A binder for this site on a nuclear transport factor 2 family protein from Acinetobacter faces a mixed surface. Aromatic and aliphatic side chains that favor burial lie beside charged groups and exposed backbone, which need hydrogen-bond partners if they lose their water. Here a nanobody meets that surface, and each step makes one or more swaps in the incumbent, the best design so far. All structures and outcomes are model predictions, untested by experiment.

Target sequence: MLFKIKQWDRAIESLDLQAITDMCSDHFKVFDVSSQQNNVSEFKQLWEKYSGDFVDDVRVYRRKVEIHAKSDLAFMHCYSKIDYADTTRALNLPWCRTTFCFEKIQGKWKVAHQHISIPNSLH

Starting nanobody: DVQLQASGGGSVQAGGSLRLSCVASQNISSIASVGWYRQVPGSQRERVALIIFGLASYAGSVEGRFTISRDNAKNSIYLQMNNLKPEDSAVYYCRASDRKEYWGQGTQVTVSS

Residues are numbered sequentially along each chain, without an antibody numbering scheme. Every swap is in the binder.

## Step 1: Position 32

Ala32Tyr enlarges a CDR1 residue resting against the target's helical Lys49 and Tyr50. The design is predicted to bind much more weakly. The tyrosine adds a hydrogen bond to target Asp53, but binder Ser33 and Ile52 lose their contacts with that aspartate, suggesting that the ring crowds its neighbors.

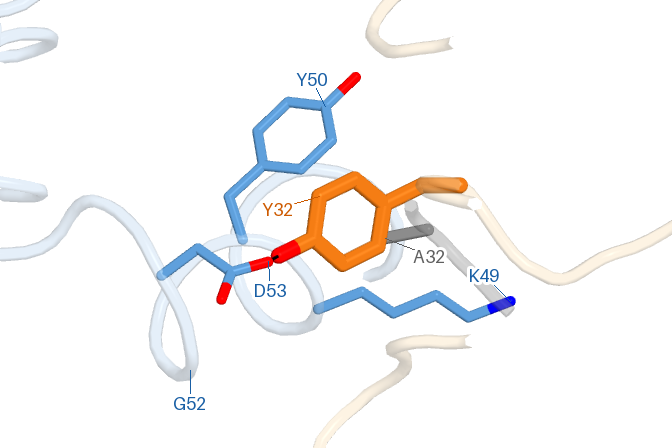
Ala32Tyr beside target Lys49, Tyr50 and Asp53, with the old side chain gray, the new one orange and target residues blue. In every panel, a dashed line is a polar contact in that particular model; the description keeps to bonds found in a majority of the models.

## Step 2: Positions 52 and 57

Ile52Asn and Ser57Thr both alter CDR2. The isoleucine packs against target Tyr50 and Asp53, while the serine touches target Leu91 and hydrogen-bonds to its backbone. Predicted binding is far weaker, and no reliable pose emerges. Lost hydrophobic packing or crowding by threonine's methyl group could be responsible.

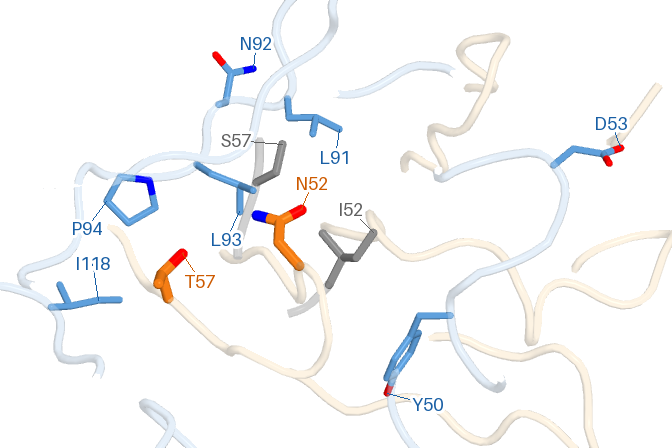
Ile52Asn and Ser57Thr near target Tyr50, Asp53 and Leu91.

## Step 3: Positions 33 and 53

Ser33Leu replaces CDR1's hydrogen-bond partner for target Asp53. Phe53Trp enlarges a CDR2 ring nestled among target Trp47, Tyr50, Phe54, Ile82 and Leu93. This pair is also predicted to bind much more weakly. The complex is too uncertain to read, though leucine cannot replace the hydroxyl and tryptophan may overfill the pocket.

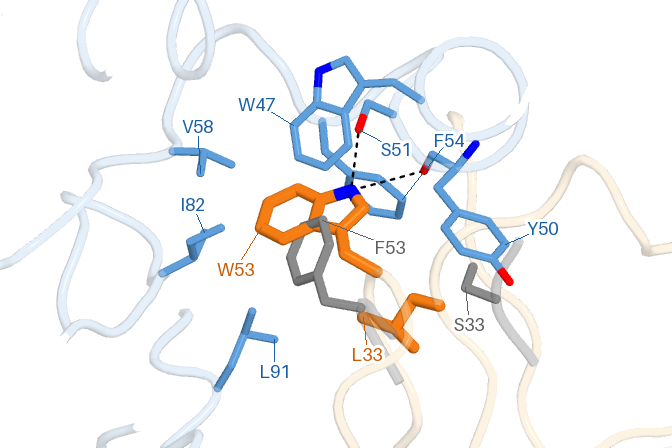
Phe53Trp and Ser33Leu, with target Trp47, Tyr50, Phe54 and Ile82.

## Step 4: Positions 98 and 99

Asp98Asn and Arg99Gly remove two CDR3 charges. Both old residues lie against target Lys49, and the arginine also forms a salt bridge with target Glu48. The result is predicted to bind more tightly and becomes the incumbent. Asn98 still touches the lysine, and Gly99 preserves a backbone hydrogen bond to it. The lost salt bridge may have been worth little, but the contacts do not explain the gain.

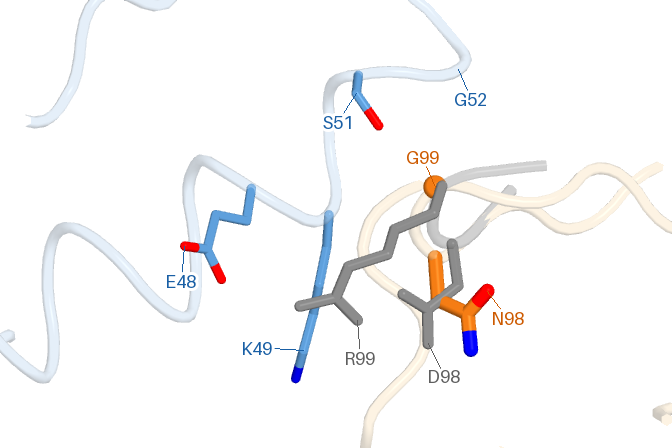
Arg99Gly and Asp98Asn beside target Glu48 and Lys49.

## Step 5: Position 55

Leu55Gly removes a CDR2 side chain that contacts target Val33, Leu93, Pro94 and Ile118. Binding is predicted to weaken. Glycine only grazes Leu93, probably leaving this hydrophobic patch poorly covered.

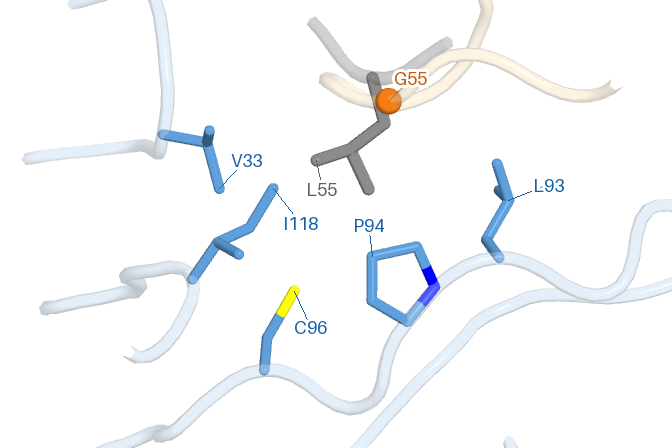
Leu55Gly against target Val33, Leu93, Pro94 and Ile118.

## Step 6: Position 57

Ser57Gly deletes the side chain that touches target Leu91, where the serine makes a backbone hydrogen bond. The design is predicted to bind more tightly, so Gly57 is carried forward. Glycine itself makes little contact, but the binder's framework Arg47 gains a salt bridge with target Asp56 and packing against Tyr84, while binder Leu50 reaches Leu91. Removing the side chain seems to let the surfaces settle together.

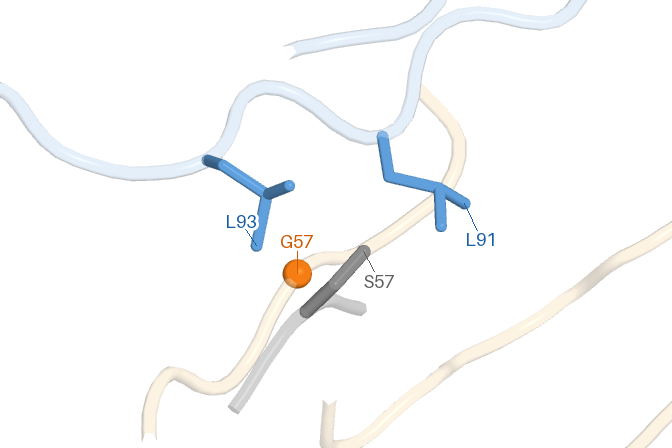
Ser57Gly beside target Leu91 and Leu93.

## Step 7: Positions 52, 58 and 95

Ile52His changes a residue packed against target Tyr50, Asp53 and Leu93. Tyr58Trp changes one whose backbone bonds to target Leu91 and Asn92, and Arg95Glu reverses the CDR3 charge paired with target Asp53. Much weaker binding is predicted, with no dependable pose. Repulsion between glutamate and aspartate is a plausible cause, although no swap is isolated.

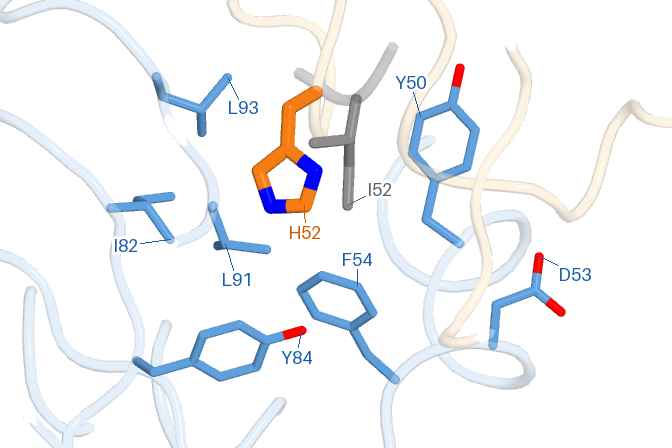
Ile52His among target Tyr50, Asp53 and Leu93.

## Step 8: Positions 56, 97 and 98

Ala56Ile, Ser97Asn and Asn98Asp come together. The alanine brushes target Leu93 and Pro94, the serine skims target Lys49, Gly52 and Asp53, and the asparagine packs against Lys49. Predicted binding is essentially unchanged, and the incumbent stays. Ile56 remains peripheral, Asn97 hydrogen-bonds to Asp53 and the Lys49 backbone, and Asp98 forms a salt bridge with Lys49. These bonds may only repay the cost of displacing water.

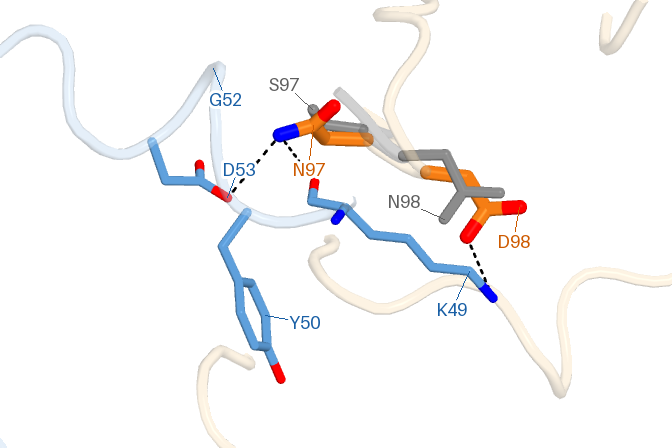
Ser97Asn and Asn98Asp near target Lys49, Gly52 and Asp53.

## Step 9: Positions 57 and 58

Gly57Arg adds a long side chain where there was only light contact with target Leu91 and Leu93. Tyr58Ile replaces the residue bonded through its backbone to target Leu91 and Asn92. The pair is predicted to bind far more weakly. Arg57 reaches Asn92 and Leu93, but Ile58 has no lasting contact, and binder Arg47 loses target Asp56 and Tyr84. The close fit along this loop appears disrupted.

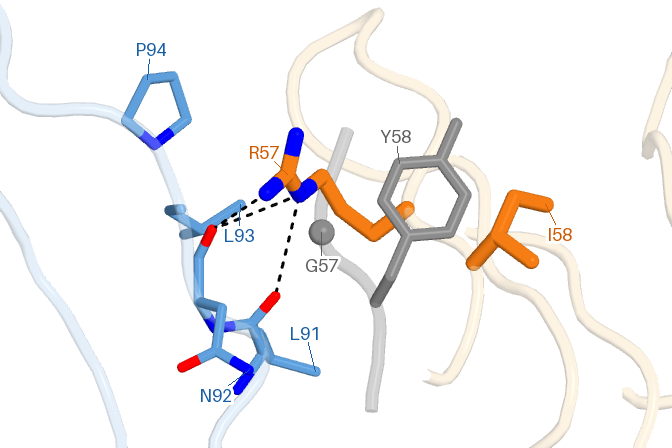
Gly57Arg and Tyr58Ile along target Leu91, Asn92 and Leu93.

## Step 10: Positions 56, 57 and 98

Ala56Pro and Gly57Ser alter two residues lightly touching the target loop around Leu93, while Asn98Asp restores a charge against target Lys49. The prediction is weaker binding. Pro56 stays peripheral, and Asp98 forms no salt bridge this time. Ser57 regains its hydrogen bond to target Leu91, yet binder Arg47 again loses target Asp56 and Tyr84. That fits step 6 in reverse, though the other swaps may contribute.

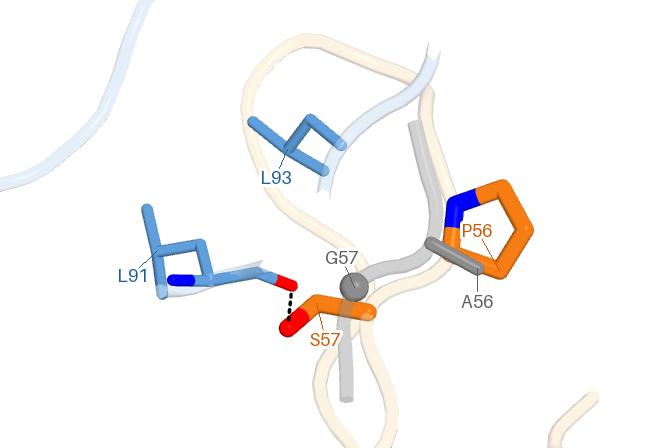
Gly57Ser and Ala56Pro near target Leu91 and Leu93.

## Step 11: Positions 53 and 99

Phe53His makes the ring in the target's aromatic pocket more polar, and Gly99Glu adds an acid where the backbone bonds to target Lys49. This design is predicted to bind much more weakly. His53 hydrogen-bonds to target Asp32 and Tyr50 but misses Phe54 and Ile82, while Glu99 loses the backbone bond. Poorer pocket filling and a disturbed CDR3 could both matter.

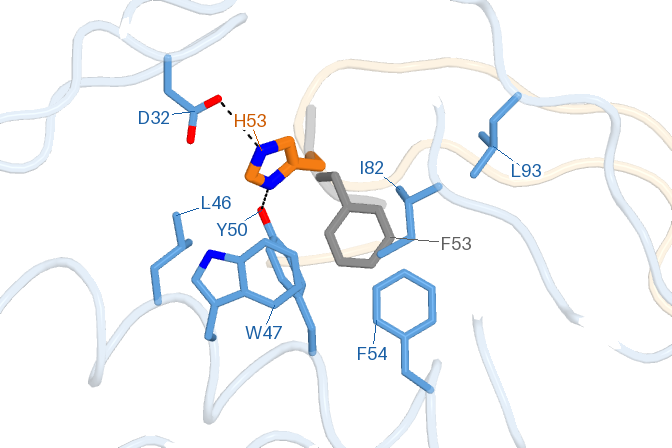
Phe53His among target Asp32, Trp47, Tyr50, Phe54 and Ile82.

## Step 12: Positions 53 and 55

Phe53Ile shrinks the residue touching target Trp47, Tyr50, Phe54 and Ile82. Leu55Thr shrinks the one touching target Val33, Pro94, Cys96 and Ile118. Together they are predicted to bind more weakly. Ile53 retains only Trp47 and Tyr50, and Thr55 only Pro94 and Ile118, so these shorter, branched side chains probably lack the necessary reach.

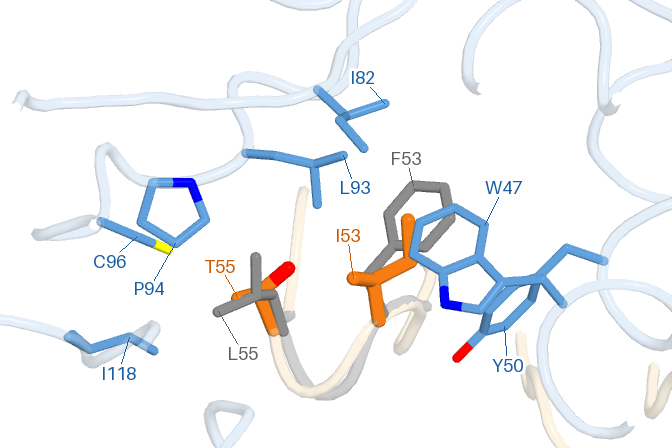
Phe53Ile and Leu55Thr against target Trp47, Tyr50, Pro94 and Ile118.

## Step 13: Position 98

Asn98Tyr places a ring where asparagine meets target Lys49. Predicted binding weakens. Tyrosine keeps that contact, but binder Ser30 loses its backbone hydrogen bond to the lysine and binder Ala32 loses its packing on the helix. The extra bulk may displace CDR1.

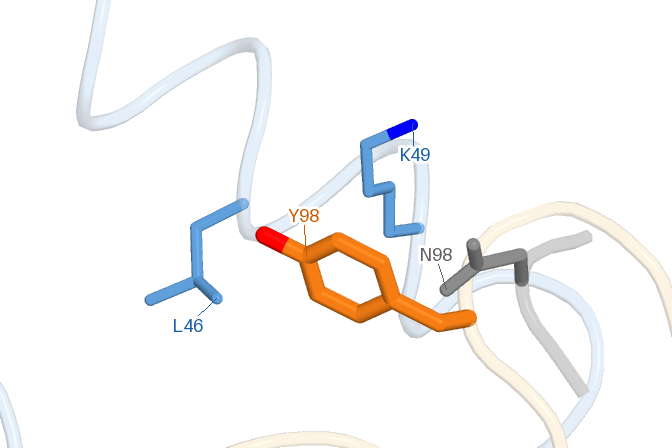
Asn98Tyr near target Leu46 and Lys49.

## Step 14: Positions 30 and 32

Ser30Met replaces a CDR1 residue whose backbone bonds to target Lys49, and Ala32Tyr again enlarges the residue against Lys49 and Tyr50. The design is predicted to bind more weakly. Met30 finds no stable partner. Tyr32 reaches target Leu46, but binder Asn98 loses Lys49 and binder Phe53 loses its backbone bond to Tyr50, consistent with the crowding inferred in step 1.

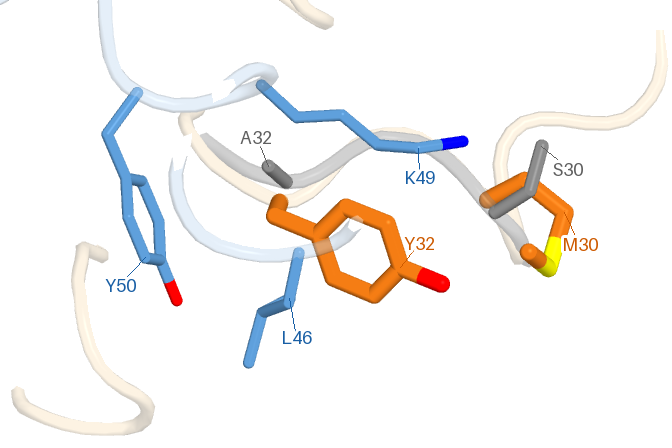
Ala32Tyr and Ser30Met beside target Leu46, Lys49 and Tyr50.

## Step 15: Positions 33 and 59

Ser33His replaces the hydroxyl bonded to target Asp53, and Ala59Leu enlarges a CDR2 residue skimming target Ala90, Leu91 and Asn92. Predicted binding falls sharply. His33 keeps the hydrogen bond and adds packing on target Tyr50, while Leu59 remains marginal. Binder Ser30 and Ala32 both lose target Lys49, hinting that CDR1 shifts to accommodate the ring.

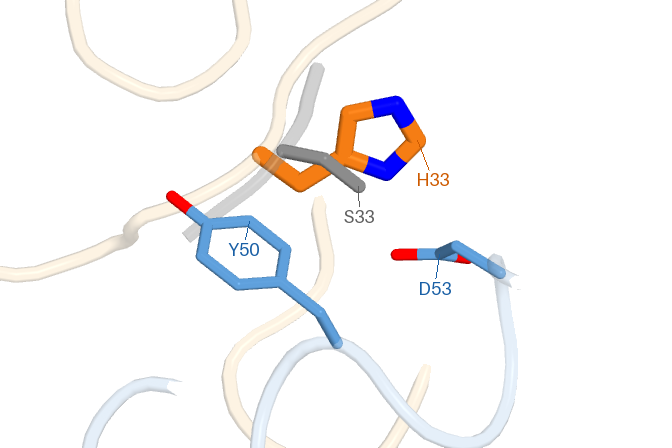
Ser33His beside target Tyr50 and Asp53.

## Step 16: Positions 52 and 55

Ile52Leu reshapes the side chain against target Tyr50, Asp53 and Leu93, and Leu55Trp enlarges the one spanning target Val33, Pro94, Cys96 and Ile118. The pair is predicted to bind far more weakly. Leu52 loses Leu93, Trp55 loses Val33 and Cys96, and several hydrogen bonds disappear elsewhere. Both residues remain hydrophobic, so shape is the likely problem.

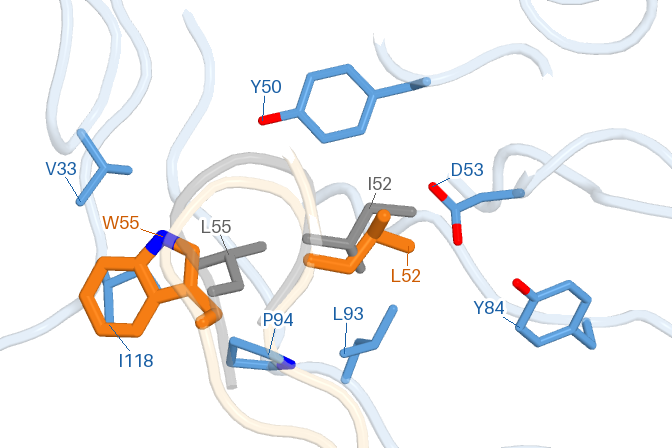
Leu55Trp and Ile52Leu near target Val33, Tyr50, Asp53, Pro94 and Ile118.

## Step 17: Positions 31, 56 and 97

Ile31Trp changes a CDR1 residue with no consistent target contact. Ala56Leu and Ser97Asn change residues that graze target Leu93 and Pro94, and target Lys49, Gly52 and Asp53, respectively. The design is predicted to bind more tightly and takes over as incumbent. Trp31 and Leu56 add no clear contacts, while Asn97 hydrogen-bonds to Asp53 and the Lys49 backbone. Those bonds may help, but they also appeared in step 8 without a net gain, so the credit remains unassigned.

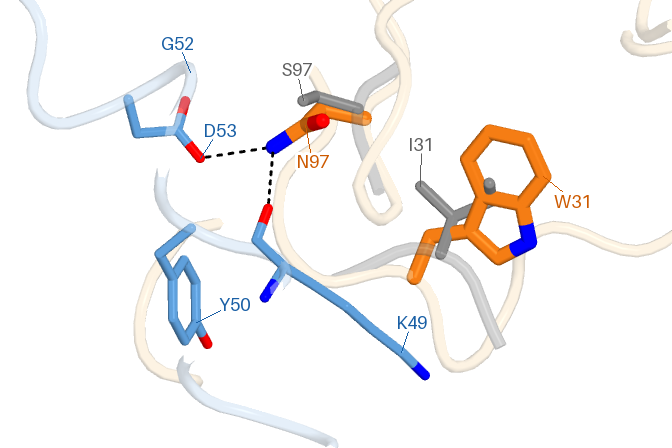
Ser97Asn and Ile31Trp, with target Lys49, Tyr50, Gly52 and Asp53.

## Step 18: Position 54

Gly54Leu adds a side chain in CDR2 where glycine just brushes target Val33 and Ser34. Binding is predicted to be much weaker. Leucine packs against both, but binder Phe53 loses target Ile82 and Leu93, and binder Leu55 loses Val33. It probably props its neighbors away from the surface.

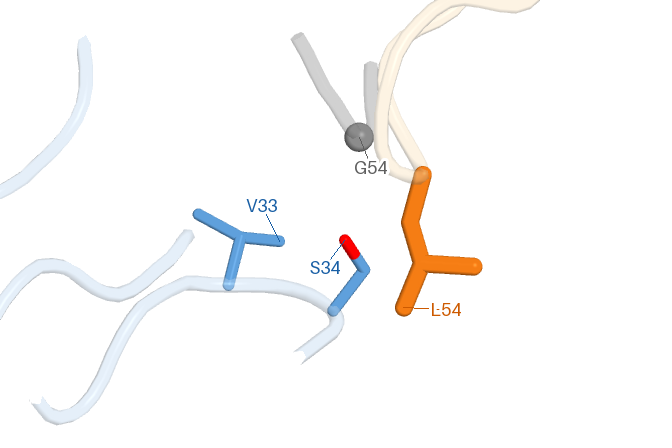
Gly54Leu beside target Val33 and Ser34.

## What the target favors

The best design comes from step 17 and carries Ile31Trp, Ala56Leu, Ser57Gly, Ser97Asn, Asp98Asn and Arg99Gly. It is predicted to bind much more tightly than the starting nanobody, with a confidently modelled interface.

Final nanobody: DVQLQASGGGSVQAGGSLRLSCVASQNISSWASVGWYRQVPGSQRERVALIIFGLLGYAGSVEGRFTISRDNAKNSIYLQMNNLKPEDSAVYYCRANNGKEYWGQGTQVTVSS

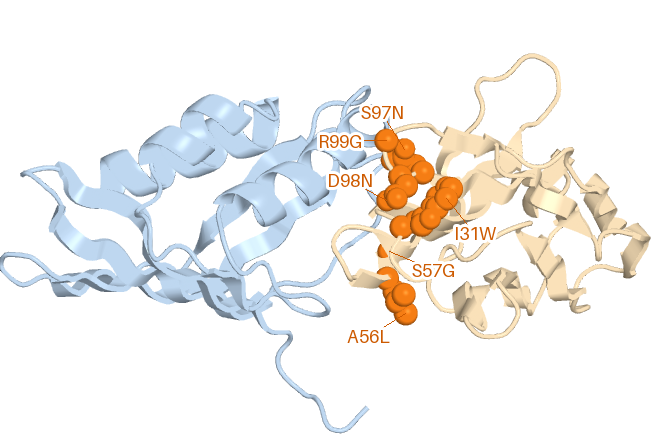
The final complex, with the target pale blue, the binder pale orange and side chains that differ from the start as orange spheres.

The predictions favor a closely fitted hydrophobic core in CDR2: Phe53 in the pocket formed by target Trp47, Tyr50, Phe54, Ile82 and Leu93, Leu55 on the patch around target Pro94 and Ile118, and Ile52 against target Tyr50. Glycines at binder positions 54 and 57, and alanine at 32, appear to leave room for that fit.

Around the core, the predictions favor polar partners. Binder Ser33, Arg95 and Asn97 surround target Asp53, while binder Arg47 pairs with target Asp56. The backbones of binder Tyr58 and Gly99 bond to target Leu91 and Lys49, respectively, with a compact Asn98 beside the lysine.

The changes to avoid are bulk at binder positions 32, 54 and 98, and loss of the side chain at 55. With less certainty, because the swaps came in groups, the predictions also disfavor reshaping the core, enlarging Ser33 or reversing the charge of Arg95. On this surface, a new contact is seldom worth displacing its neighbors.